# Mutating an antibody Fv at the SpaK helical face

Target, the type III secretion chaperone SpaK from Erwiniaceae: MDIDIATLVRESLRAGGCDASLLNNFDGHSTILLDFDGLSGILISVVDKQVVLWSQLCEYNSHVLSQVADRVLELLMEPVKYSVTGQLQIAREENVTVLKCVLEQDCLNEAMFGDALETFYLSLHKYCEVLR

Starting binder, an antibody Fv given as VH and VL: VH: QVQLQQPGAELVKPGASVKLSCKASGYDFTDYKLHWVKQRPGHGLEWIGEIYPFSGKTNYNEKIQKKATLTADKSSSTAFMQLSSLTSEDSAVYYCARATFINALGVWGAGTTVTVSS VL: DILLTQSPAILSVSPGERVSFSCRASQSVSNRLHWYQQRTNGSPRLLIKYASTLVSGIPSRFSGSGSGTDFTLSINSVESEDIANYYCQQSYSKQWTFGSGTKLEIK

Predicted complex (target, then binder):
């Protein structure tokens, strides 16, 4: 049985104080942007019944990345239990550097999804401090 | 169990400085911002400022006279607030508190009572 | 800077009564309004976050409502342990502010 991903995301976003109009329109096939003051937004996408959390960190620049690579690697070494790979992913998407993870299926419940979102936000804040 | 430990009392003379500590335990010290709040006897709560221990970045209350300097020591998991040029107006309880990731103060220290007297 | 006005300064009620605390912001703070309880000689305790979300471990007799500029904290049946000062706080601005507080007394 598939988990009602749309309801899960809607419940977690409502508890986090998200705009009610976004909650009403989410159908589980679109991307929702959570906008946090002073930080890159967190995007929630559903692809092939998997929930992906991701955010744009900065414009891609290989020289900037090489200058802070040791600090980025140190952050990447942190284990992330809600991620299917056990870690967050940093990647190049066209001309931007992104932070992302694919959530474990067993995190797709009200108690654990909120924790995953918070942990991703806390990590995102640290990556932004390093890359900006 | 997340805890913020503060010393109970500090007695200081007018014109002096004092450094208040807030030792964190039960979580990764660099994950959350810490805030400082002042409460004079018989008064309400006054926000002093915040620090992000990961980077050391601070944000202070712009509406009050700056008396405080916030610092954090990652190695000891301890935040500090230094109060300078103390007067009787600075006699108060000073709390440290940890913000949730969306900025409510969910964990509070017991507060340090600062008494400024000659 | 966002001023939070709490009224009245003192609420006196009998045990078992419903009580409501008012917090009014000088400009919209969306739902970024939080409520705290402080008992005599105690540290503040978070009761309600984001206007209406009850914090885990807080009794269900507490509730919060409102958005924008007008916010209400309610206790649907006051108990003697609820004697305390109650503060609202906004986190909408990077310059956080607390309300002036409302003292709850039991007749």
């Amino acid at each position: 049985m598939d988990i009602d991903i749309a309801t899960l995301v809607r419940e977690s976003l409502r508890a986090g104080g998200c705009d009610a109009s976004l909650l009403n329109n989410f159908d589980g096939h679109s991307t929702i942007l959570l906008d946090f003051d002073g930080l890159s937004g967190i995007l929630i996408s559903v692809v092939d019944k998997q929930v992906v959390l991701w955010s744009q960190l900065c414009e891609y620049n290989s020289h900037v990345l090489s200058q802070v690579a040791d600090r980025v690697l140190e952050l990447l070494m942190e284990p992330v239990k809600y991620s299917v790979t056990g870690q967050l992913q940093i990647a190049r998407e066209e001309n931007v550097t992104v932070l992302k993870c694919v959530l474990e299926q067993d995190c797709l419940n009200e108690a654990m999804f909120g924790d995953a979102l918070e942990t991703f936000y806390l990590s995102l804040h640290k990556y932004c401090e390093v890359l900006r | 169990q997340v805890q913020l430990q503060q010393p109970g009392a500090e007695l200081v003379k007018p014109g002096a400085s004092v450094k208040l500590s807030c030792k964190a335990s039960g979580y990764d010290f660099t994950d959350y911002k810490l805030h400082w709040v002042k409460q004079r006897p018989g008064h309400g709560l006054e926000w002093i400022g915040e620090i992000y221990p990961f980077s050391g970045k601070t944000n202070y209350n712009e509406k009050i006279q700056k008396k405080a300097t916030l610092t954090a020591d990652k190695s000891s998991s301890t935040a500090f607030m230094q109060l300078s040029s103390l007067t009787s107006e600075d006699s108060a309880v000073y709390y440290c508190a940890r913000a949730t990731f969306i900025n409510a103060l969910g964990v509070w220290g017991a507060g340090t009572t600062v008494t400024v007297s000659s | 800077d966002i001023l939070l006005t709490q009224s009245p300064a003192i609420l006196s009620v009998s045990p078992g009564e419903r009580v409501s605390f008012s917090c009014r912001a000088s400009q919209s703070v969306s739902n970024r309004l939080h409520w705290y309880q402080q008992r005599t000689n105690g540290s503040p305790r978070l009761l309600i976050k984001y206007a209406s979300t009850l914090v885990s471990g807080i009794p269900s007799r507490f509730s919060g409502s409102g958005s924008g500029t007008d916010f209400t904290l309610s206790i649907n049946s006051v108990e003697s342990e609820d004697i305390a000062n109650y503060y609202c706080q906004q986190s909408y601005s990077k310059q956080w502010t607390f309300g002036s507080g409302t003292k709850l007394e039991i007749k």

Binder residues carry the prefix H: (heavy chain) or L: (light chain), and residues without a prefix belong to SpaK. Numbering runs sequentially along each chain shown, so it is not a standard antibody scheme.

The site on SpaK is mostly helical. G16, L75, G114, L117, E118, Y121, L122, H125, K126, E129 and V130 lie in helices, while G17, C18, D19, F36, D37 and R132 lie in loops. It mixes greasy and aromatic surface (L75, L117, Y121, L122, V130, F36) with acids (D19, D37, E118, E129) and with basic or potentially basic side chains (H125, K126, R132).

Every structure and every effect on binding described here is computed from models; none has been tested in the laboratory.

The starting binder is the first reference. Each step mutates the current reference, and a mutant replaces it only if its predicted binding is better.

## CDR-H2 beside H125, E129 and R132

Step 1 makes the mutation H:Y52D. In the reference, H:Y52 sits in CDR-H2, hydrogen-bonds to H125 and lies against both H125 and E129.

The mutation is predicted to impair binding severely, so the reference stays. The model gives no reliable placement for H:D52, so no new contact can be read from it. A likely reason is the loss of the broad aromatic ring, which a short acid cannot replace.

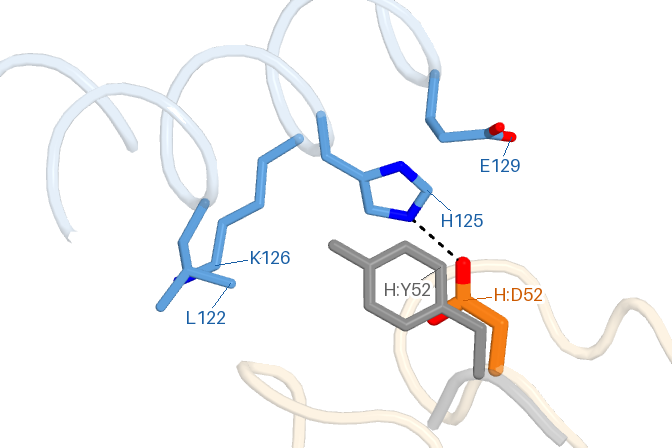
Close-up of H:Y52D with L122, H125, K126 and E129; the old side chain is gray, the new one orange and the target's residues blue. These views use one predicted model apiece and draw its polar contacts as dashes; a bond that most other predictions lack is treated as absent in the text.

Step 2 makes the mutation H:K57R, also in CDR-H2. H:K57 lies along E129 and forms a salt bridge with it.

This change is predicted to improve binding, and H:R57 enters the reference. The arginine keeps the salt bridge with E129 and also rests on R132, even though the two carry like charges. Elsewhere, the side chain of L:K49 gains a hydrogen bond to the backbone of G16. Arginine has a larger, flatter charged group than lysine, which probably lets it cover more surface while still answering the acid.

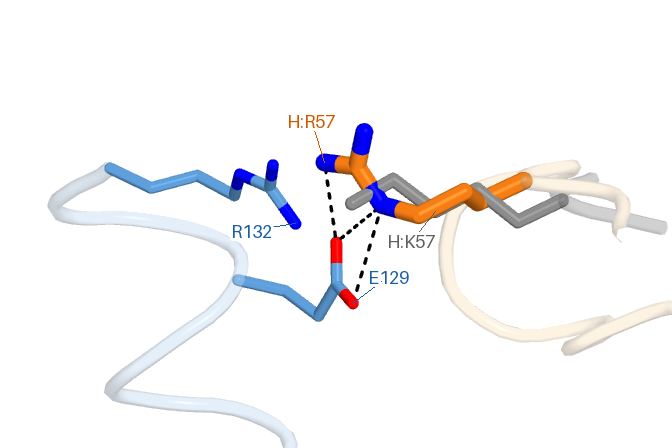
Close-up of H:K57R with E129 and R132.

## CDR-L1 and CDR-H3 around D37 and the aromatic patch

Step 3 turns to the light chain with L:R32K. In CDR-L1, L:R32 forms a salt bridge with D37.

Binding is predicted to stay about the same, and the reference is kept. L:K32 makes the same salt bridge with D37. Both side chains are long and positively charged, which plausibly makes them interchangeable here.

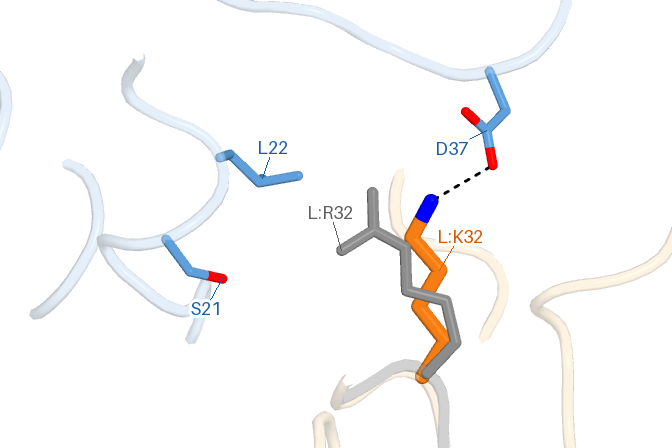
Close-up of L:R32K with S21, L22 and D37.

Step 4 combines three mutations, H:F101W, H:A104I and L:R32K. H:F101, in CDR-H3, lies against C18, F36, E118 and Y121. H:A104, in the same loop, has no lasting contact with the target, and L:R32 pairs with D37 as before.

The combination is predicted to strengthen binding, and all three mutations join the reference. H:W101 keeps the neighbors of the phenylalanine and adds L117. H:I104 still makes no lasting contact, and L:K32 holds its salt bridge with D37. The larger aromatic surface of tryptophan is a plausible source of the gain. L:R32K made little difference alone on this same reference, but H:F101W and H:A104I are not separated, so the credit remains open between them.

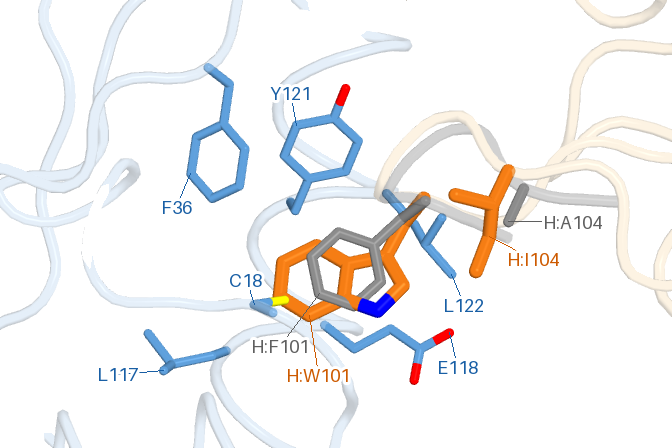
Close-up of H:F101W and H:A104I with C18, F36, L117, E118, Y121 and L122.

Step 5 makes the mutation H:N103K, further along CDR-H3. H:N103 has no lasting contact with SpaK.

The predicted binding hardly moves, and the reference is unchanged. H:K103 only grazes D37, while L:K32 loses its salt bridge with that same acid. One positive charge may simply be taking over part of the other's role, leaving little net gain.

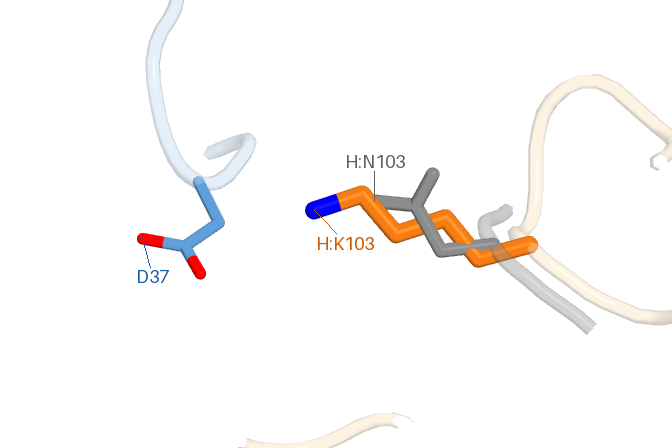
Close-up of H:N103K with D37.

Step 6 pairs H:K33E in CDR-H1 with H:I102T in CDR-H3. H:K33 rests against H125, and H:I102 rests against C18.

Together they are predicted to improve binding, and both are carried forward. H:E33 stays against H125 and adds a hydrogen bond to it, whereas H:T102 has only a slight touch on C18. The new polar contact at H125 may contribute, since an acid suits a histidine better than a lysine does. The two mutations are not tested apart, however, so their shares are unknown.

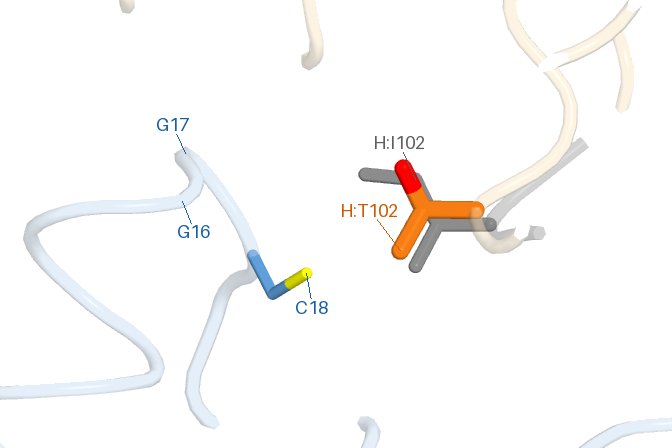
Close-up of H:I102T with G16, G17 and C18.

Step 7 joins H:W101D to L:K32H. H:W101 covers F36, L117, E118 and Y121, and L:K32 forms its salt bridge with D37.

The pair is predicted to impair binding heavily, so neither mutation is kept. Neither new side chain settles into a dependable position in the model. Aspartate offers none of tryptophan's aromatic surface and brings a negative charge toward E118, which probably hurts. The histidine changes at the same time, so the damage cannot be assigned to one position.

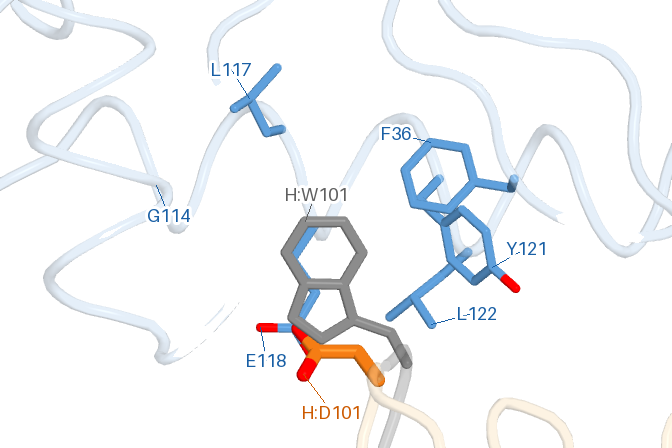
Close-up of H:W101D, laid onto the earlier design's pose, with F36, G114, L117, E118, Y121 and L122.

## CDR-H1 and its neighbors near K126, H125 and E118

Step 8 brings together H:D28Q, H:T30L and H:Y52F. In CDR-H1, H:D28 forms a salt bridge with K126 and H:T30 hydrogen-bonds to the same lysine. H:Y52, in CDR-H2, lies against H125 and E129.

The triple mutant is predicted to weaken binding greatly, and the reference stands. H:Q28 and H:L30 have no lasting contact with the target, while H:F52 still lies against H125 and E129. H:E33 no longer rests on H125. On the light chain, L:K49 now meets G17 and L:Y50 meets D19, without rescuing the prediction. Losing the negative charge that faces K126 is a reasonable suspect, but the three mutations are not separated.

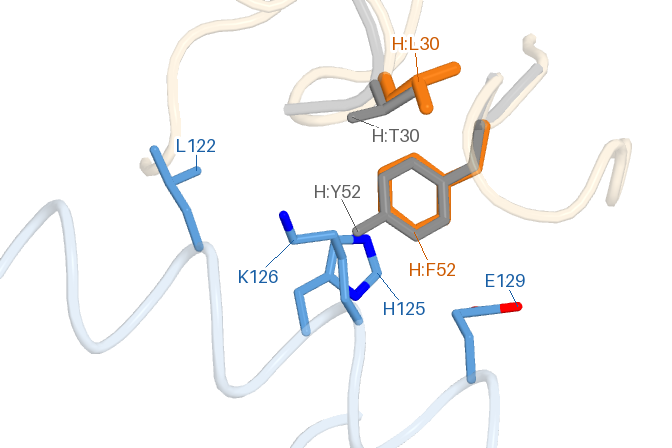
Close-up of H:Y52F and H:T30L with L122, H125, K126 and E129.

Step 9 combines H:Y32R, H:W101M and L:K32H. H:Y32, in CDR-H1, hydrogen-bonds to E118 and lies on L122. H:W101 covers F36, L117, E118 and Y121, and L:K32 pairs with D37.

This set is predicted to impair binding strongly, and the reference remains as it was. H:R32 keeps L122 but loses the hydrogen bond to E118. H:M101 still touches F36, E118 and Y121, and its backbone hydrogen-bonds to Y121, but L117 is no longer covered. L:H32 replaces the salt bridge to D37 with a hydrogen bond. L:K49 gains a side-chain hydrogen bond to the backbone of G17, and L:Y50 rests on D19. Methionine lacks an aromatic ring, which may matter beside F36 and Y121, though the blame cannot be divided among the three changes.

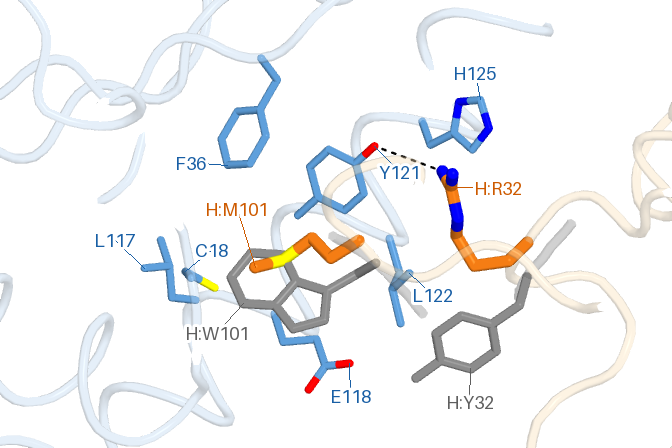
Close-up of H:W101M and H:Y32R with C18, F36, L117, E118, Y121, L122 and H125.

Step 10 makes the mutation H:L34I. H:L34 is in CDR-H1 but has no lasting contact with SpaK.

Binding is predicted to be essentially unchanged, and the reference is kept. H:I34 also makes no lasting contact, although H:E33 no longer rests against H125 in this model. Leucine and isoleucine are the same size and equally greasy, so a small effect is unsurprising.

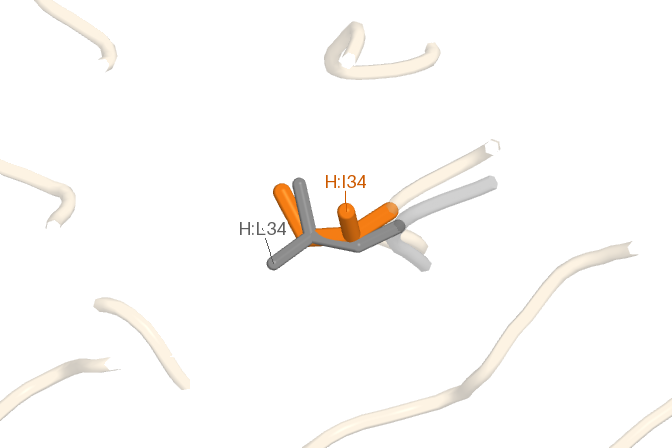
Close-up of H:L34I, with no target residue close enough to be drawn.

Step 11 returns to CDR-H2 with H:Y52K. H:Y52 lies against H125 and E129.

The lysine is predicted to impair binding severely, and the tyrosine stays. The model finds no trustworthy position for H:K52. A positive charge near E129 might look favorable, yet the acid of step 1 and this base both do badly here. Loss of the aromatic ring is the explanation that fits both.

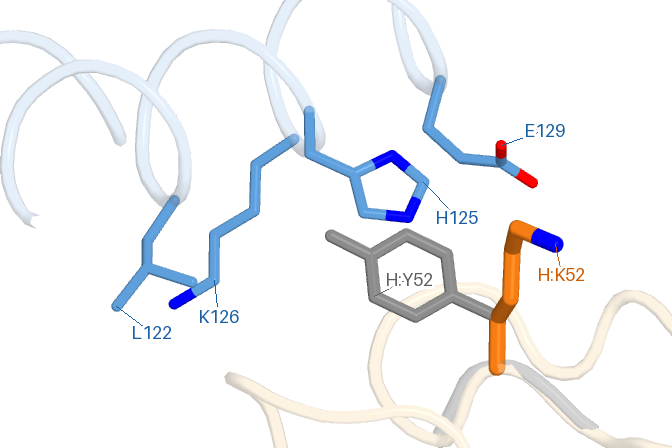
Close-up of H:Y52K, laid onto the earlier design's pose, with L122, H125, K126 and E129.

## Across the heavy-chain loops

Step 12 pairs H:F54D in CDR-H2 with H:W101N in CDR-H3. H:F54 reaches across L75, K126, E129 and V130, and H:W101 covers F36, L117, E118 and Y121.

The double mutant is predicted to weaken binding drastically, so the reference holds. Neither H:D54 nor H:N101 is placed with any confidence. Two large aromatic side chains give way to small polar ones, which probably strips greasy contact from both loops. How much each contributes is not resolved.

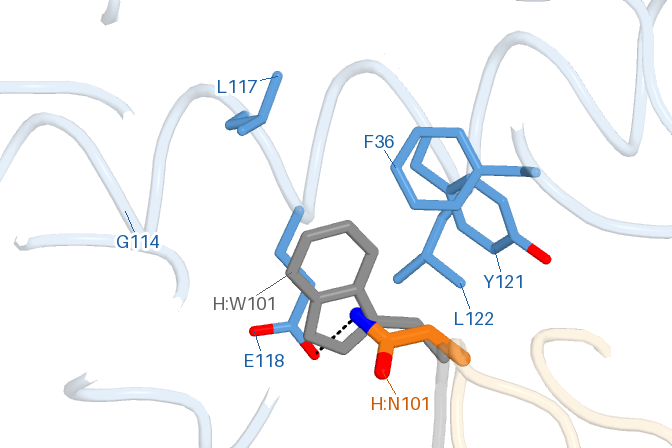
Close-up of H:W101N with F36, G114, L117, E118, Y121 and L122.

Step 13 combines H:D28T and H:Y32R, both in CDR-H1. H:D28 forms a salt bridge with K126, while H:Y32 hydrogen-bonds to E118 and lies on L122.

The pair is predicted to impair binding, and the reference does not change. H:T28 has only a marginal contact with K126. H:R32 stays on L122 and hydrogen-bonds to H125, but not to E118, and L:K49 now touches G17. Threonine carries no charge to answer K126, a likely part of the loss, though H:Y32R may share in it.

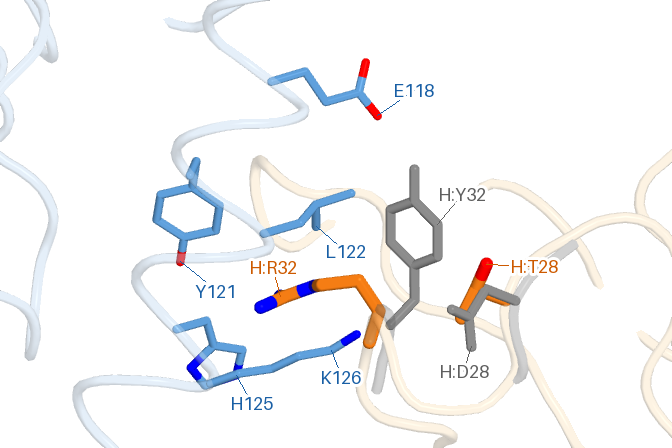
Close-up of H:Y32R and H:D28T with E118, Y121, L122, H125 and K126.

Step 14 makes the mutation H:G106A, late in CDR-H3. H:G106 has no lasting contact with the target.

The predicted binding is about the same, and the reference stays. H:A106 makes no lasting contact either, while L:K49 picks up G17 and L:Y50 picks up D19. Adding one small methyl group away from the target would be expected to do little.

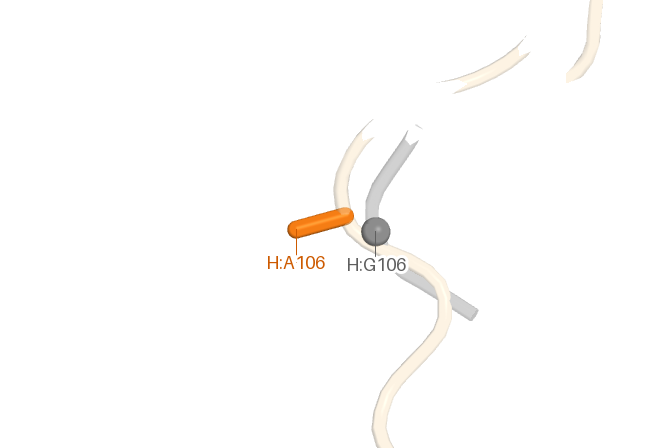
Close-up of H:G106A, with no target residue close enough to be drawn.

The overall best is therefore the reference set in step 6. It carries H:K33E, H:K57R, H:F101W, H:I102T, H:A104I and L:R32K, and is predicted to bind far more strongly than the starting binder.

Final binder, VH and VL: VH: QVQLQQPGAELVKPGASVKLSCKASGYDFTDYELHWVKQRPGHGLEWIGEIYPFSGRTNYNEKIQKKATLTADKSSSTAFMQLSSLTSEDSAVYYCARATWTNILGVWGAGTTVTVSS VL: DILLTQSPAILSVSPGERVSFSCRASQSVSNKLHWYQQRTNGSPRLLIKYASTLVSGIPSRFSGSGSGTDFTLSINSVESEDIANYYCQQSYSKQWTFGSGTKLEIK

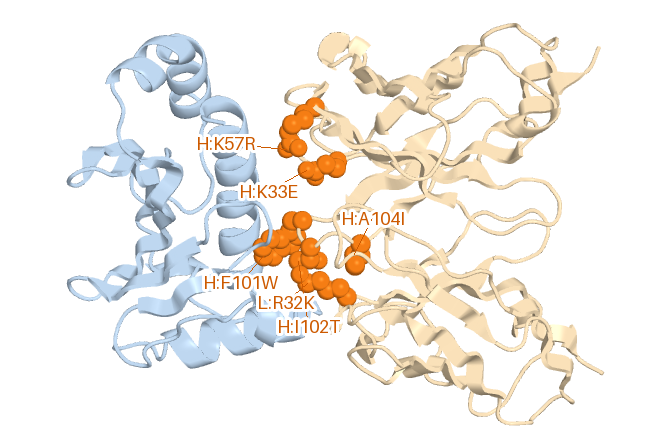
The whole final complex, with the target pale blue, the binder pale orange and the side chains that differ from the start shown as orange spheres.

## What this target wants from a binder

The predictions favor large aromatic side chains at the center of the heavy-chain surface. H:Y52 has the clearest support, because aspartate and lysine each fail there alone. H:W101 over F36, L117, E118 and Y121, and H:F54 over L75, K126, E129 and V130, look similar, but their replacements were tried only alongside other mutations.

Charge should match the local partner. Arginine at H:57 is the best-isolated gain, facing E129 and tolerating R132. An acid at H:28 suits K126, and both mutants lacking it are predicted to be worse, though never by that change alone. H:D31 also pairs with K126, but it was not varied. At L:32, lysine and arginine serve equally well opposite D37; histidine appears only in poor combinations.

H:Y32 is worth keeping for E118 and L122, and glutamate at H:33 is a reasonable choice beside H125, both with the doubt that comes from combined mutations. Positions without lasting contact, such as H:34, H:103 and H:106, offer little predicted return. The changes to avoid are those that remove aromatic surface at H:52 or, more tentatively, at H:54 and H:101, and those that leave K126 without its acidic partner.